# Antibody replacements against a bacterial virulence protein

Target, a bacterial virulence protein: MNRGVITISESGTVSIPTDTVWMTMQEIADMYNVFGCYVRKAVKAIFKDGILKEQGVRRHVRKNDRISYDVYSLELVIAVAFRINSIESRAFREFIMQAIIKKQTNRPKLVCLWSKNIMV

Starting antibody Fv, numbered sequentially along each chain: VH: QVQLQESGPELVKPGASVKISCKASGYTFTDYFMSWVKQSNGKSLEWIGIINPDDGDTNYNQKFKGKATLTVDQASSTAYMQLNSLTSEDSAVYYCVRNLPHRKSLEYWGQGTTLTVSS VL: DIVLTQSPSSIYASLGERVTLTCKASQDIEKGLNWFQQKPGKSPKTLIYRTSNLADGVPSRFSGGGSGQDYSLTISSLEFEDIGIYYCLQNYGDDLTFGGGTRLEIK

The two are predicted to dock like this:
């Protein structure tokens, strides 16, 4: 399975993969630079609160007959960023906020030239 | 440079509580998580829990929930561990350990605090 | 909890000998394994993080390896200063856990 992994450098630079993001618990912990216990606590709380459905954001990957592991979607990775307080999780939250603001300012304006539609 | 100075040895009675301190110096206290480790009989090591000094967020080993409470005082760059309802099984050496998160490692250890619980 | 089983429990070896310690996890820990050395009367000291990375100031005669459930620490040529107890630690699970230790002595 080809899958994307997000990383955050020591300088705070976010590296976005070209493949669809699916990350293991360890990869999420590495991204946010915390021990796995913080990620597992966050994931447990996310599912308990009903914010995300586990079947929608968790996949089981079988690499071969001896090796299998769980991977989590980008939606789960983002949700974890808001439950962990590290330099890297804060950098990723800021990265997301900036991406949203940039998309808003680049959105083309639509102007209706026919008077049948009053501009709202 | 990096130094973790723990409080001195403690001799306490069963049923009491104790608060062990760990004063950090040589680095930015709030940038690194702090773990606590118990060493029994000079060999058996157990992770007690971890605290983020920036916001006080903790994670405890299930075995130590209710036994240990981790706190920090940012102003003095000091981490604390309180142990409650002491028994002879709590007699051990206790270490504070600075985590090195980018290496996923417990890299700088305090000198250890010997706790003796005796009637 | 993830259980780490270290073997052997004790090693008696000669100067210059190659020594290998093992640490077996009760489940796949995805290389989330560290090694520590505790010399007599001292605090533990980190040797290896993330299975194979030497900590600062650790001699190159130390090396680590493994994956999945099976991990090892090797000392390529034993020296007098290597006497002590060696512990593995996993940081993959909800609770961090240590192995029981391997005691290393010089003959």
């Amino acid at each position: 399975m080809n899958r994307g992994v997000i990383t955050i450098s020591e300088s705070g630079t976010v590296s976005i993969p070209t493949d669809t993001v699916w990350m293991t618990m360890q990869e999420i912990a590495d991204m946010y630079n915390v021990f796995g216990c913080y990620v597992r606590k966050a994931v447990k709380a996310i599912f308990k609160d009903g914010i995300l459905k586990e079947q929608g954001v968790r996949r089981h990957v079988r690499k071969n007959d001896r090796i299998s592991y769980d991977v989590y979607s980008l939606e789960l990775v983002i949700a974890v960023a808001f439950r962990i307080n590290s330099i890297e999780s804060r950098a990723f939250r800021e990265f997301i906020m900036q991406a949203i603001i940039k998309k808003q300012t680049n959105r083309p304006k639509l102007v209706c030239l026919w008077s049948k539609n009053i501009m709202v | 440079q990096v130094q973790l100075q723990e409080s001195g040895p403690e001799l306490v009675k069963p049923g009491a509580s104790v608060k062990i301190s760990c004063k950090a110096s040589g680095y930015t206290f709030t940038d690194y998580f702090m773990s606590w480790v118990k060493q029994s009989n000079g060999k058996s090591l157990e992770w007690i829990g971890i605290i983020n000094p920036d916001d006080g967020d903790t994670n405890y080993n299930q075995k130590f929930k209710g036994k240990a409470t981790l706190t920090v005082d940012q102003a003095s760059s000091t981490a604390y561990m309180q142990l409650n309802s002491l028994t002879s099984e709590d007699s051990a050496v206790y270490y504070c350990v600075r985590n090195l998160p980018h290496r996923k490692s417990l890299e700088y250890w305090g000198q250890g605090t010997t706790l003796t619980v005796s009637s | 909890d993830i259980v780490l089983t270290q073997s052997p429990s004790s090693i008696y070896a000669s100067l210059g000998e190659r020594v290998t310690l093992t640490c077996k996890a009760s489940q796949d820990i995805e290389k989330g394994l560290n090694w520590f050395q505790q010399k007599p009367g001292k605090s533990p000291k980190t040797l290896i993080y993330r299975t194979s990375n030497l900590a600062d100031g650790v001699p190159s005669r130390f090396s680590g390896g493994g994956s999945g459930q099976d991990y090892s620490l090797t000392i390529s040529s034993l020296e007098f200063e290597d006497i002590g107890i060696y512990y593995c630690l996993q940081n993959y699970g909800d609770d961090l856990t240590f192995g029981g230790g391997t005691r290393l002595e010089i003959k």

All structures and outcomes below are a model's predictions, and none was checked by experiment.

## 1. Light 93

With light G93->Y, predicted binding was sharply reduced, and the starting antibody remained the reference. This CDR-L3 glycine had only grazed target C37. The tyrosine design could not be placed reliably on the target, perhaps because there was no room for a ring.

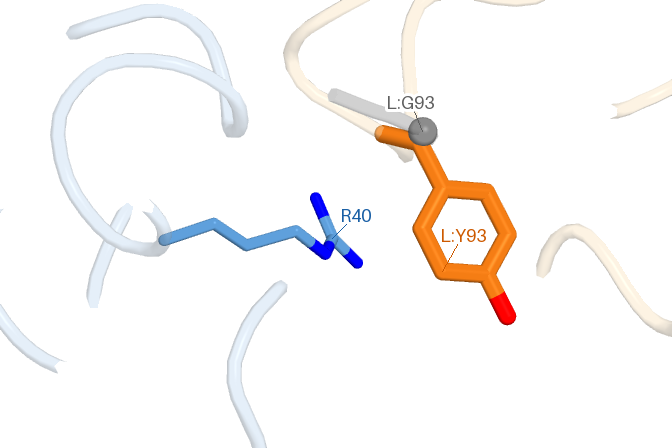
Light G93->Y, overlaid on the earlier pose near target R40, with the old side chain gray, the new one orange and target residues blue. Only one of the repeated predictions is pictured each time, with dashes for its possible hydrogen bonds; the text follows the consensus of the predictions, so the two can differ.

## 2. Light 91

Light N91->D improved predicted binding, and this design became the reference. Like the asparagine, the aspartate in CDR-L3 lay against target F35, but it also hydrogen-bonded to Q26 on a target helix. Light E30 gained a hydrogen bond to target T24 as well. Better polar pairing in this area may explain the gain.

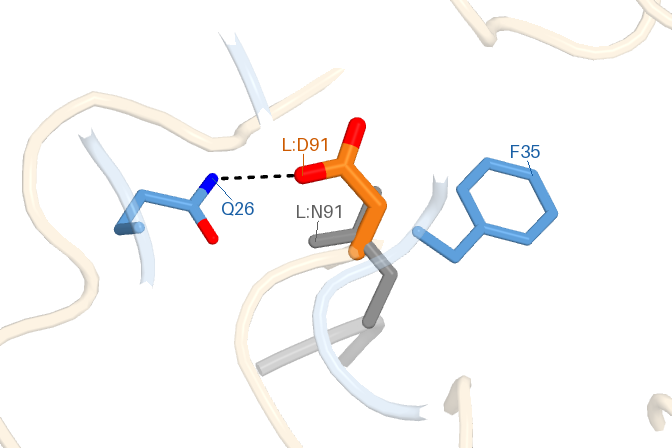
Light N91->D with target Q26 and F35.

## 3. Heavy 51, light 30 and 93

Heavy I51->F / light E30->N / light G93->I scored far below the reference and was dropped. Heavy I51 had skimmed target Y38, light E30 had engaged target T24 and Q26, and light G93 had sat beside target G36, C37 and R40. No dependable pose emerged. Crowding at light 93 would fit design 1, but the replacements cannot be separated.

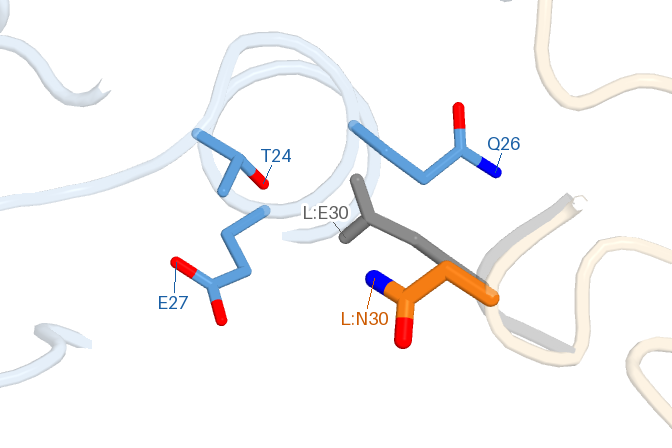
Light E30->N, overlaid on the earlier pose, with target T24, Q26 and E27.

## 4. Heavy 100 and 102, light 92

Heavy L100->N / heavy H102->K / light Y92->G was expected to be a stronger binder and became the reference. In CDR-H3, heavy K102 formed a salt bridge with target E10, whereas the histidine had hydrogen-bonded to target E88. Heavy 100 stayed peripheral. Light G92 gave up the tyrosine's packing on target Q26 but kept the backbone hydrogen bond to R40. The new charge pair plausibly helped, though it was not tested alone.

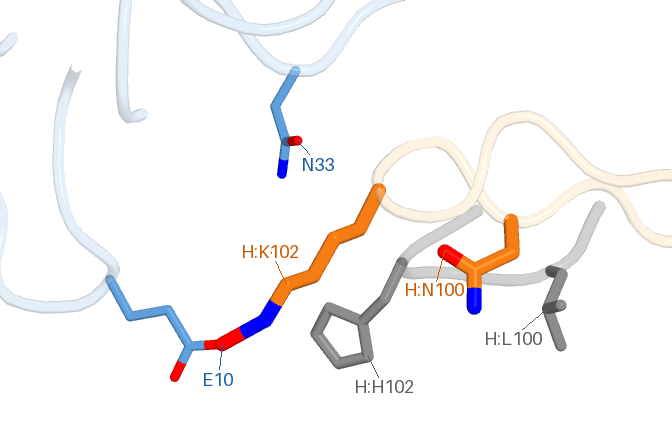
Heavy H102->K / heavy L100->N with target E10 and N33, the old binder overlaid on the new pose.

## 5. Heavy 102, light 28 and 30

The predicted effect of heavy K102->R / light D28->N / light E30->S was negative, so the reference stood. The arginine kept the salt bridge to target E10 and added one to E88. In CDR-L1, however, light N28 lost the aspartate's hydrogen bond to the backbone of target S68, and the short S30 no longer held target T24 or Q26. Light Q69 and D70 also let go of target R66. These light-chain losses seem the likelier cause.

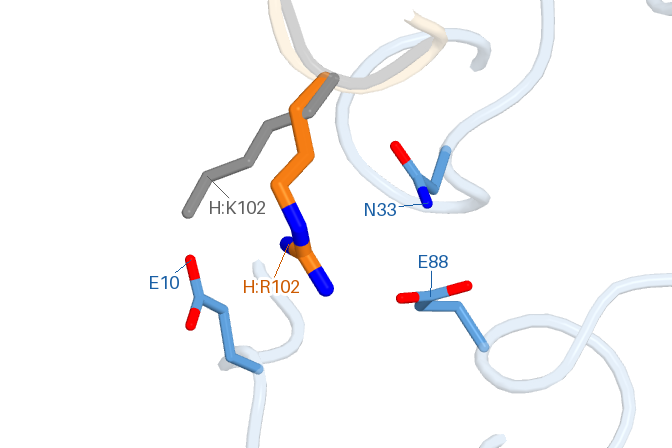
Heavy K102->R with target E10, N33 and E88.

## 6. Heavy 31

Heavy D31->S left predicted binding essentially unchanged and was not kept. Neither residue made lasting contact with the target from this CDR-H1 position, so there was probably little to gain or lose.

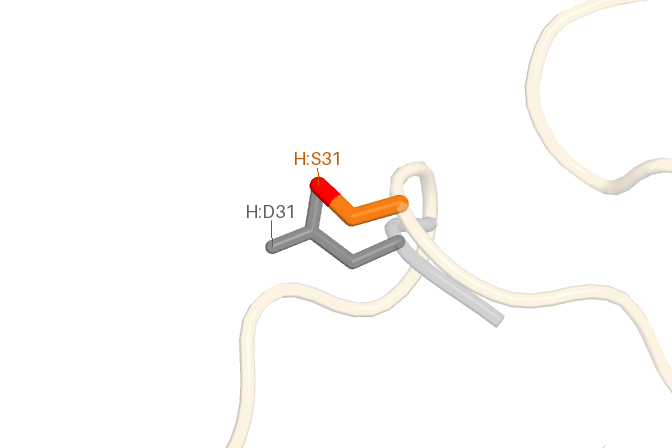
Heavy D31->S, with no target residue near enough to draw.

## 7. Light 91

Light D91->H scored above the reference and replaced it. The histidine gave up hydrogen bonding to target Q26 and packed against F35, as heavy L106 and light L96 now did, although heavy F33 lost that contact. The Q26 bond was therefore dispensable, and a better fit around the exposed F35 ring may have outweighed it.

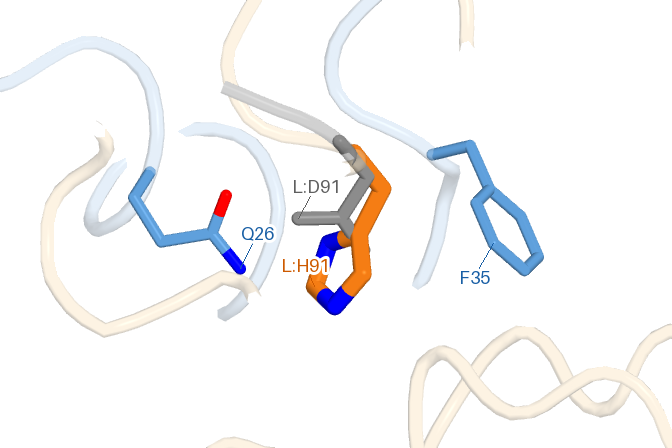
Light D91->H with target Q26 and F35.

## 8. Heavy 57 and 99, light 92

Heavy D57->M / heavy N99->L / light G92->E was expected to be a much weaker binder and was discarded. Heavy D57 had rested on target Y38 and paired with K41, heavy N99 had touched target F35, and the light G92 backbone had bonded to target R40. The model found no trustworthy pose. Lost charge pairing or added bulk could be responsible.

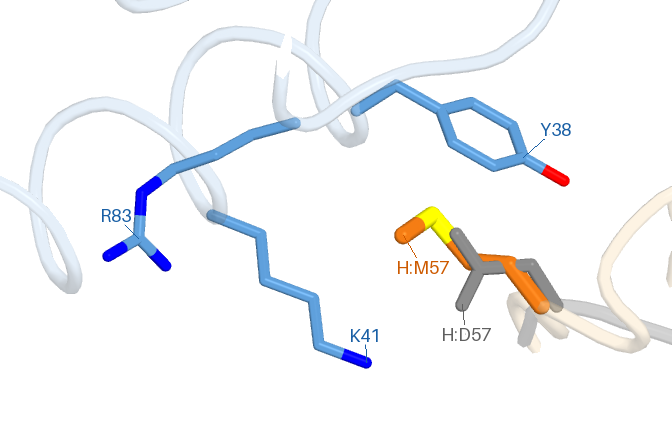
Heavy D57->M with target Y38, K41 and R83.

## 9. Heavy 99, light 32

Predicted binding improved with heavy N99->S / light G32->A, which became the reference. The smaller serine still packed against target F35, and heavy F33 regained its contact with that ring. Light A32 just reached target Q26, where glycine had made no stable contact, while light D94 lost its salt bridge to target R40. Extra room around F35 may have helped, but neither replacement was tested alone.

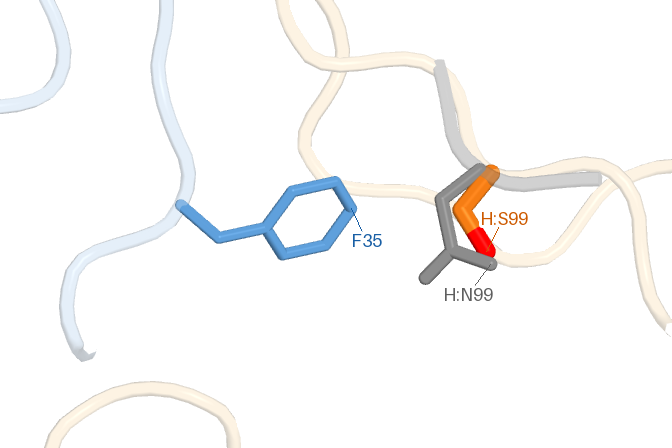
Heavy N99->S with target F35.

## 10. Heavy 57 and 102

Heavy D57->N / heavy K102->R scored about level with the reference and was not adopted. Heavy N57 kept the packing and backbone hydrogen bond to target Y38 but lost the K41 salt bridge. Heavy R102 paired with target E88 instead of E10. Unless the effects cancelled, the charge at heavy 57 was not essential and either basic residue suited heavy 102.

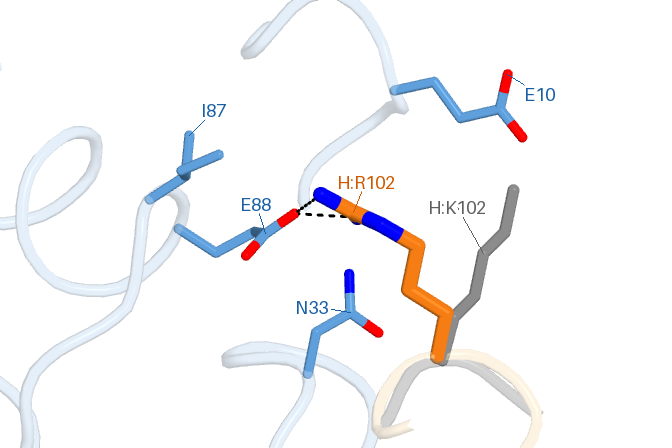
Heavy K102->R with target E10, N33, I87 and E88.

## 11. Light 92

The predicted effect of light G92->A was neutral, and glycine stayed. The hydrogen bond to target R40 persisted, as it had with tyrosine. Because it came from the binder's backbone, it needed no particular side chain.

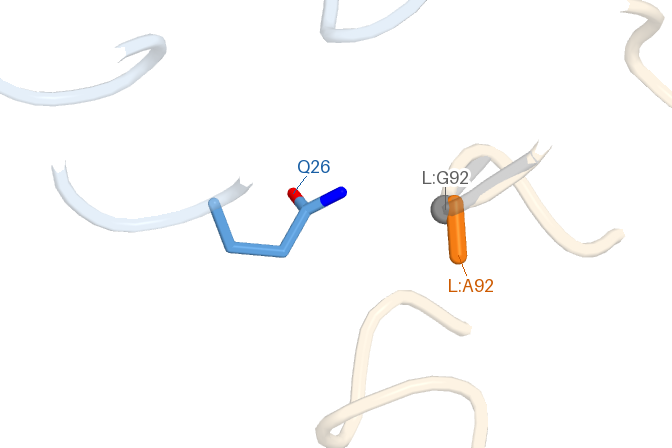
Light G92->A with target Q26.

## 12. Light 91

With light H91->Y, predicted binding was about unchanged, so histidine was retained. In the current reference, H91 only brushed target Q26, F35 and G36. Tyrosine packed against Q26 and made a backbone hydrogen bond to it. The contacts do not explain why this brought no gain.

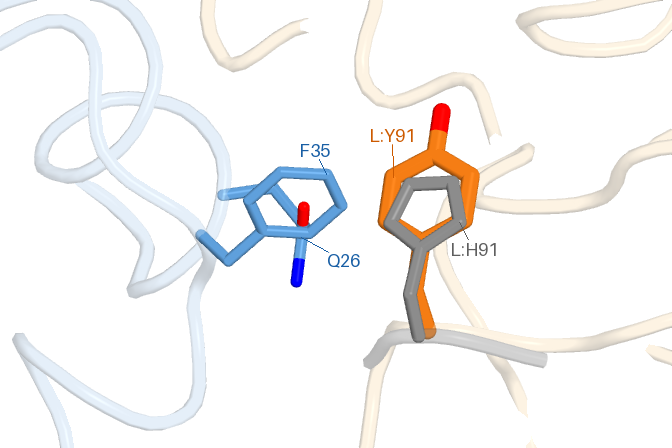
Light H91->Y with target Q26 and F35.

## 13. Heavy 51

Heavy I51->W scored on a par with the reference, which was kept. Both residues in CDR-H2 scarcely met target Y38, although neighboring heavy I50 and N52 gained contacts with it. This tolerance of bulk suggests that heavy F51 was not the main problem in design 3.

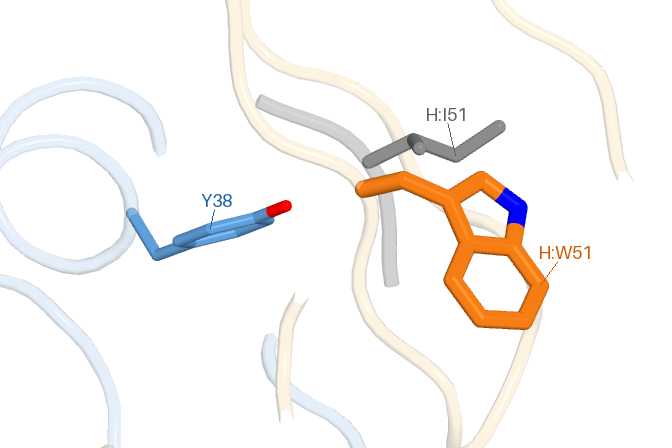
Heavy I51->W with target Y38.

## 14. Heavy 54 and 99

Heavy D54->W / heavy S99->P greatly reduced predicted binding and was set aside. The tryptophan packed on target N85 and R90, where the aspartate had merely grazed N85, and proline still touched target F35. Heavy F33 lost its F35 contact and light D28 its bond to target S68. Proline may have strained CDR-H3, or tryptophan may have shifted the pose, but the contacts do not settle the cause.

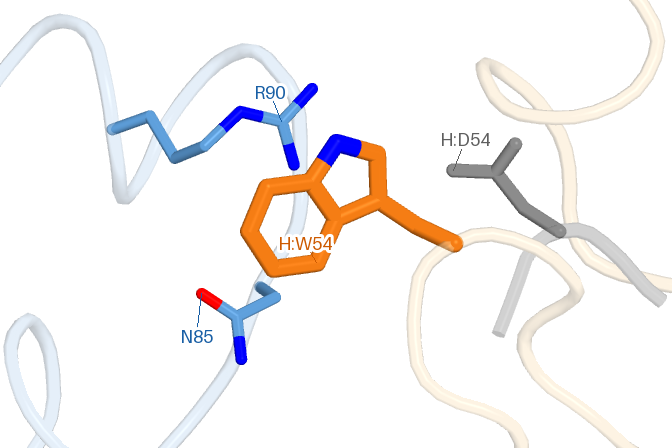
Heavy D54->W with target N85 and R90.

## The resulting antibody

Design 9 was the best overall, with a confident modelled interface and predicted binding far above the start. It carried heavy N99->S / L100->N / H102->K and light G32->A / N91->H / Y92->G.

Final sequence: VH: QVQLQESGPELVKPGASVKISCKASGYTFTDYFMSWVKQSNGKSLEWIGIINPDDGDTNYNQKFKGKATLTVDQASSTAYMQLNSLTSEDSAVYYCVRSNPKRKSLEYWGQGTTLTVSS VL: DIVLTQSPSSIYASLGERVTLTCKASQDIEKALNWFQQKPGKSPKTLIYRTSNLADGVPSRFSGGGSGQDYSLTISSLEFEDIGIYYCLQHGGDDLTFGGGTRLEIK

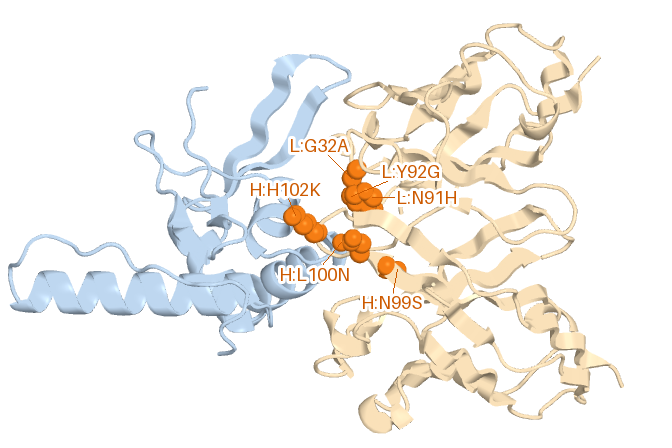
The final complex, with the target pale blue, the binder pale orange and side chains that differ from the start as orange spheres.

## What the predictions favor

The modelled interface centered on target F35 and Y38. Heavy F33 and I50 covered both rings with hydrophobic side chains, while heavy S99, P101, K104 and L106 gathered around F35. The predictions favored histidine or tyrosine at light 91 and, in combination, small residues at heavy 99 and light 32 and 92.

Around this center, they favored complementary charges: basic heavy 102 facing target E10 or E88, and heavy K104 and light R50 facing target D30. Acidic light D94 and D70 met target K44 and R66. Heavy D57 met target K41, though asparagine appeared tolerable there.

The predictions also supported keeping light D28 and E30 for their hydrogen bonds to target S68 and T24, and avoiding bulk at light 93. Leucine or proline at heavy 99, tryptophan at heavy 54, methionine at heavy 57 and glutamate at light 92 remain suspect, but each fared poorly only alongside other replacements.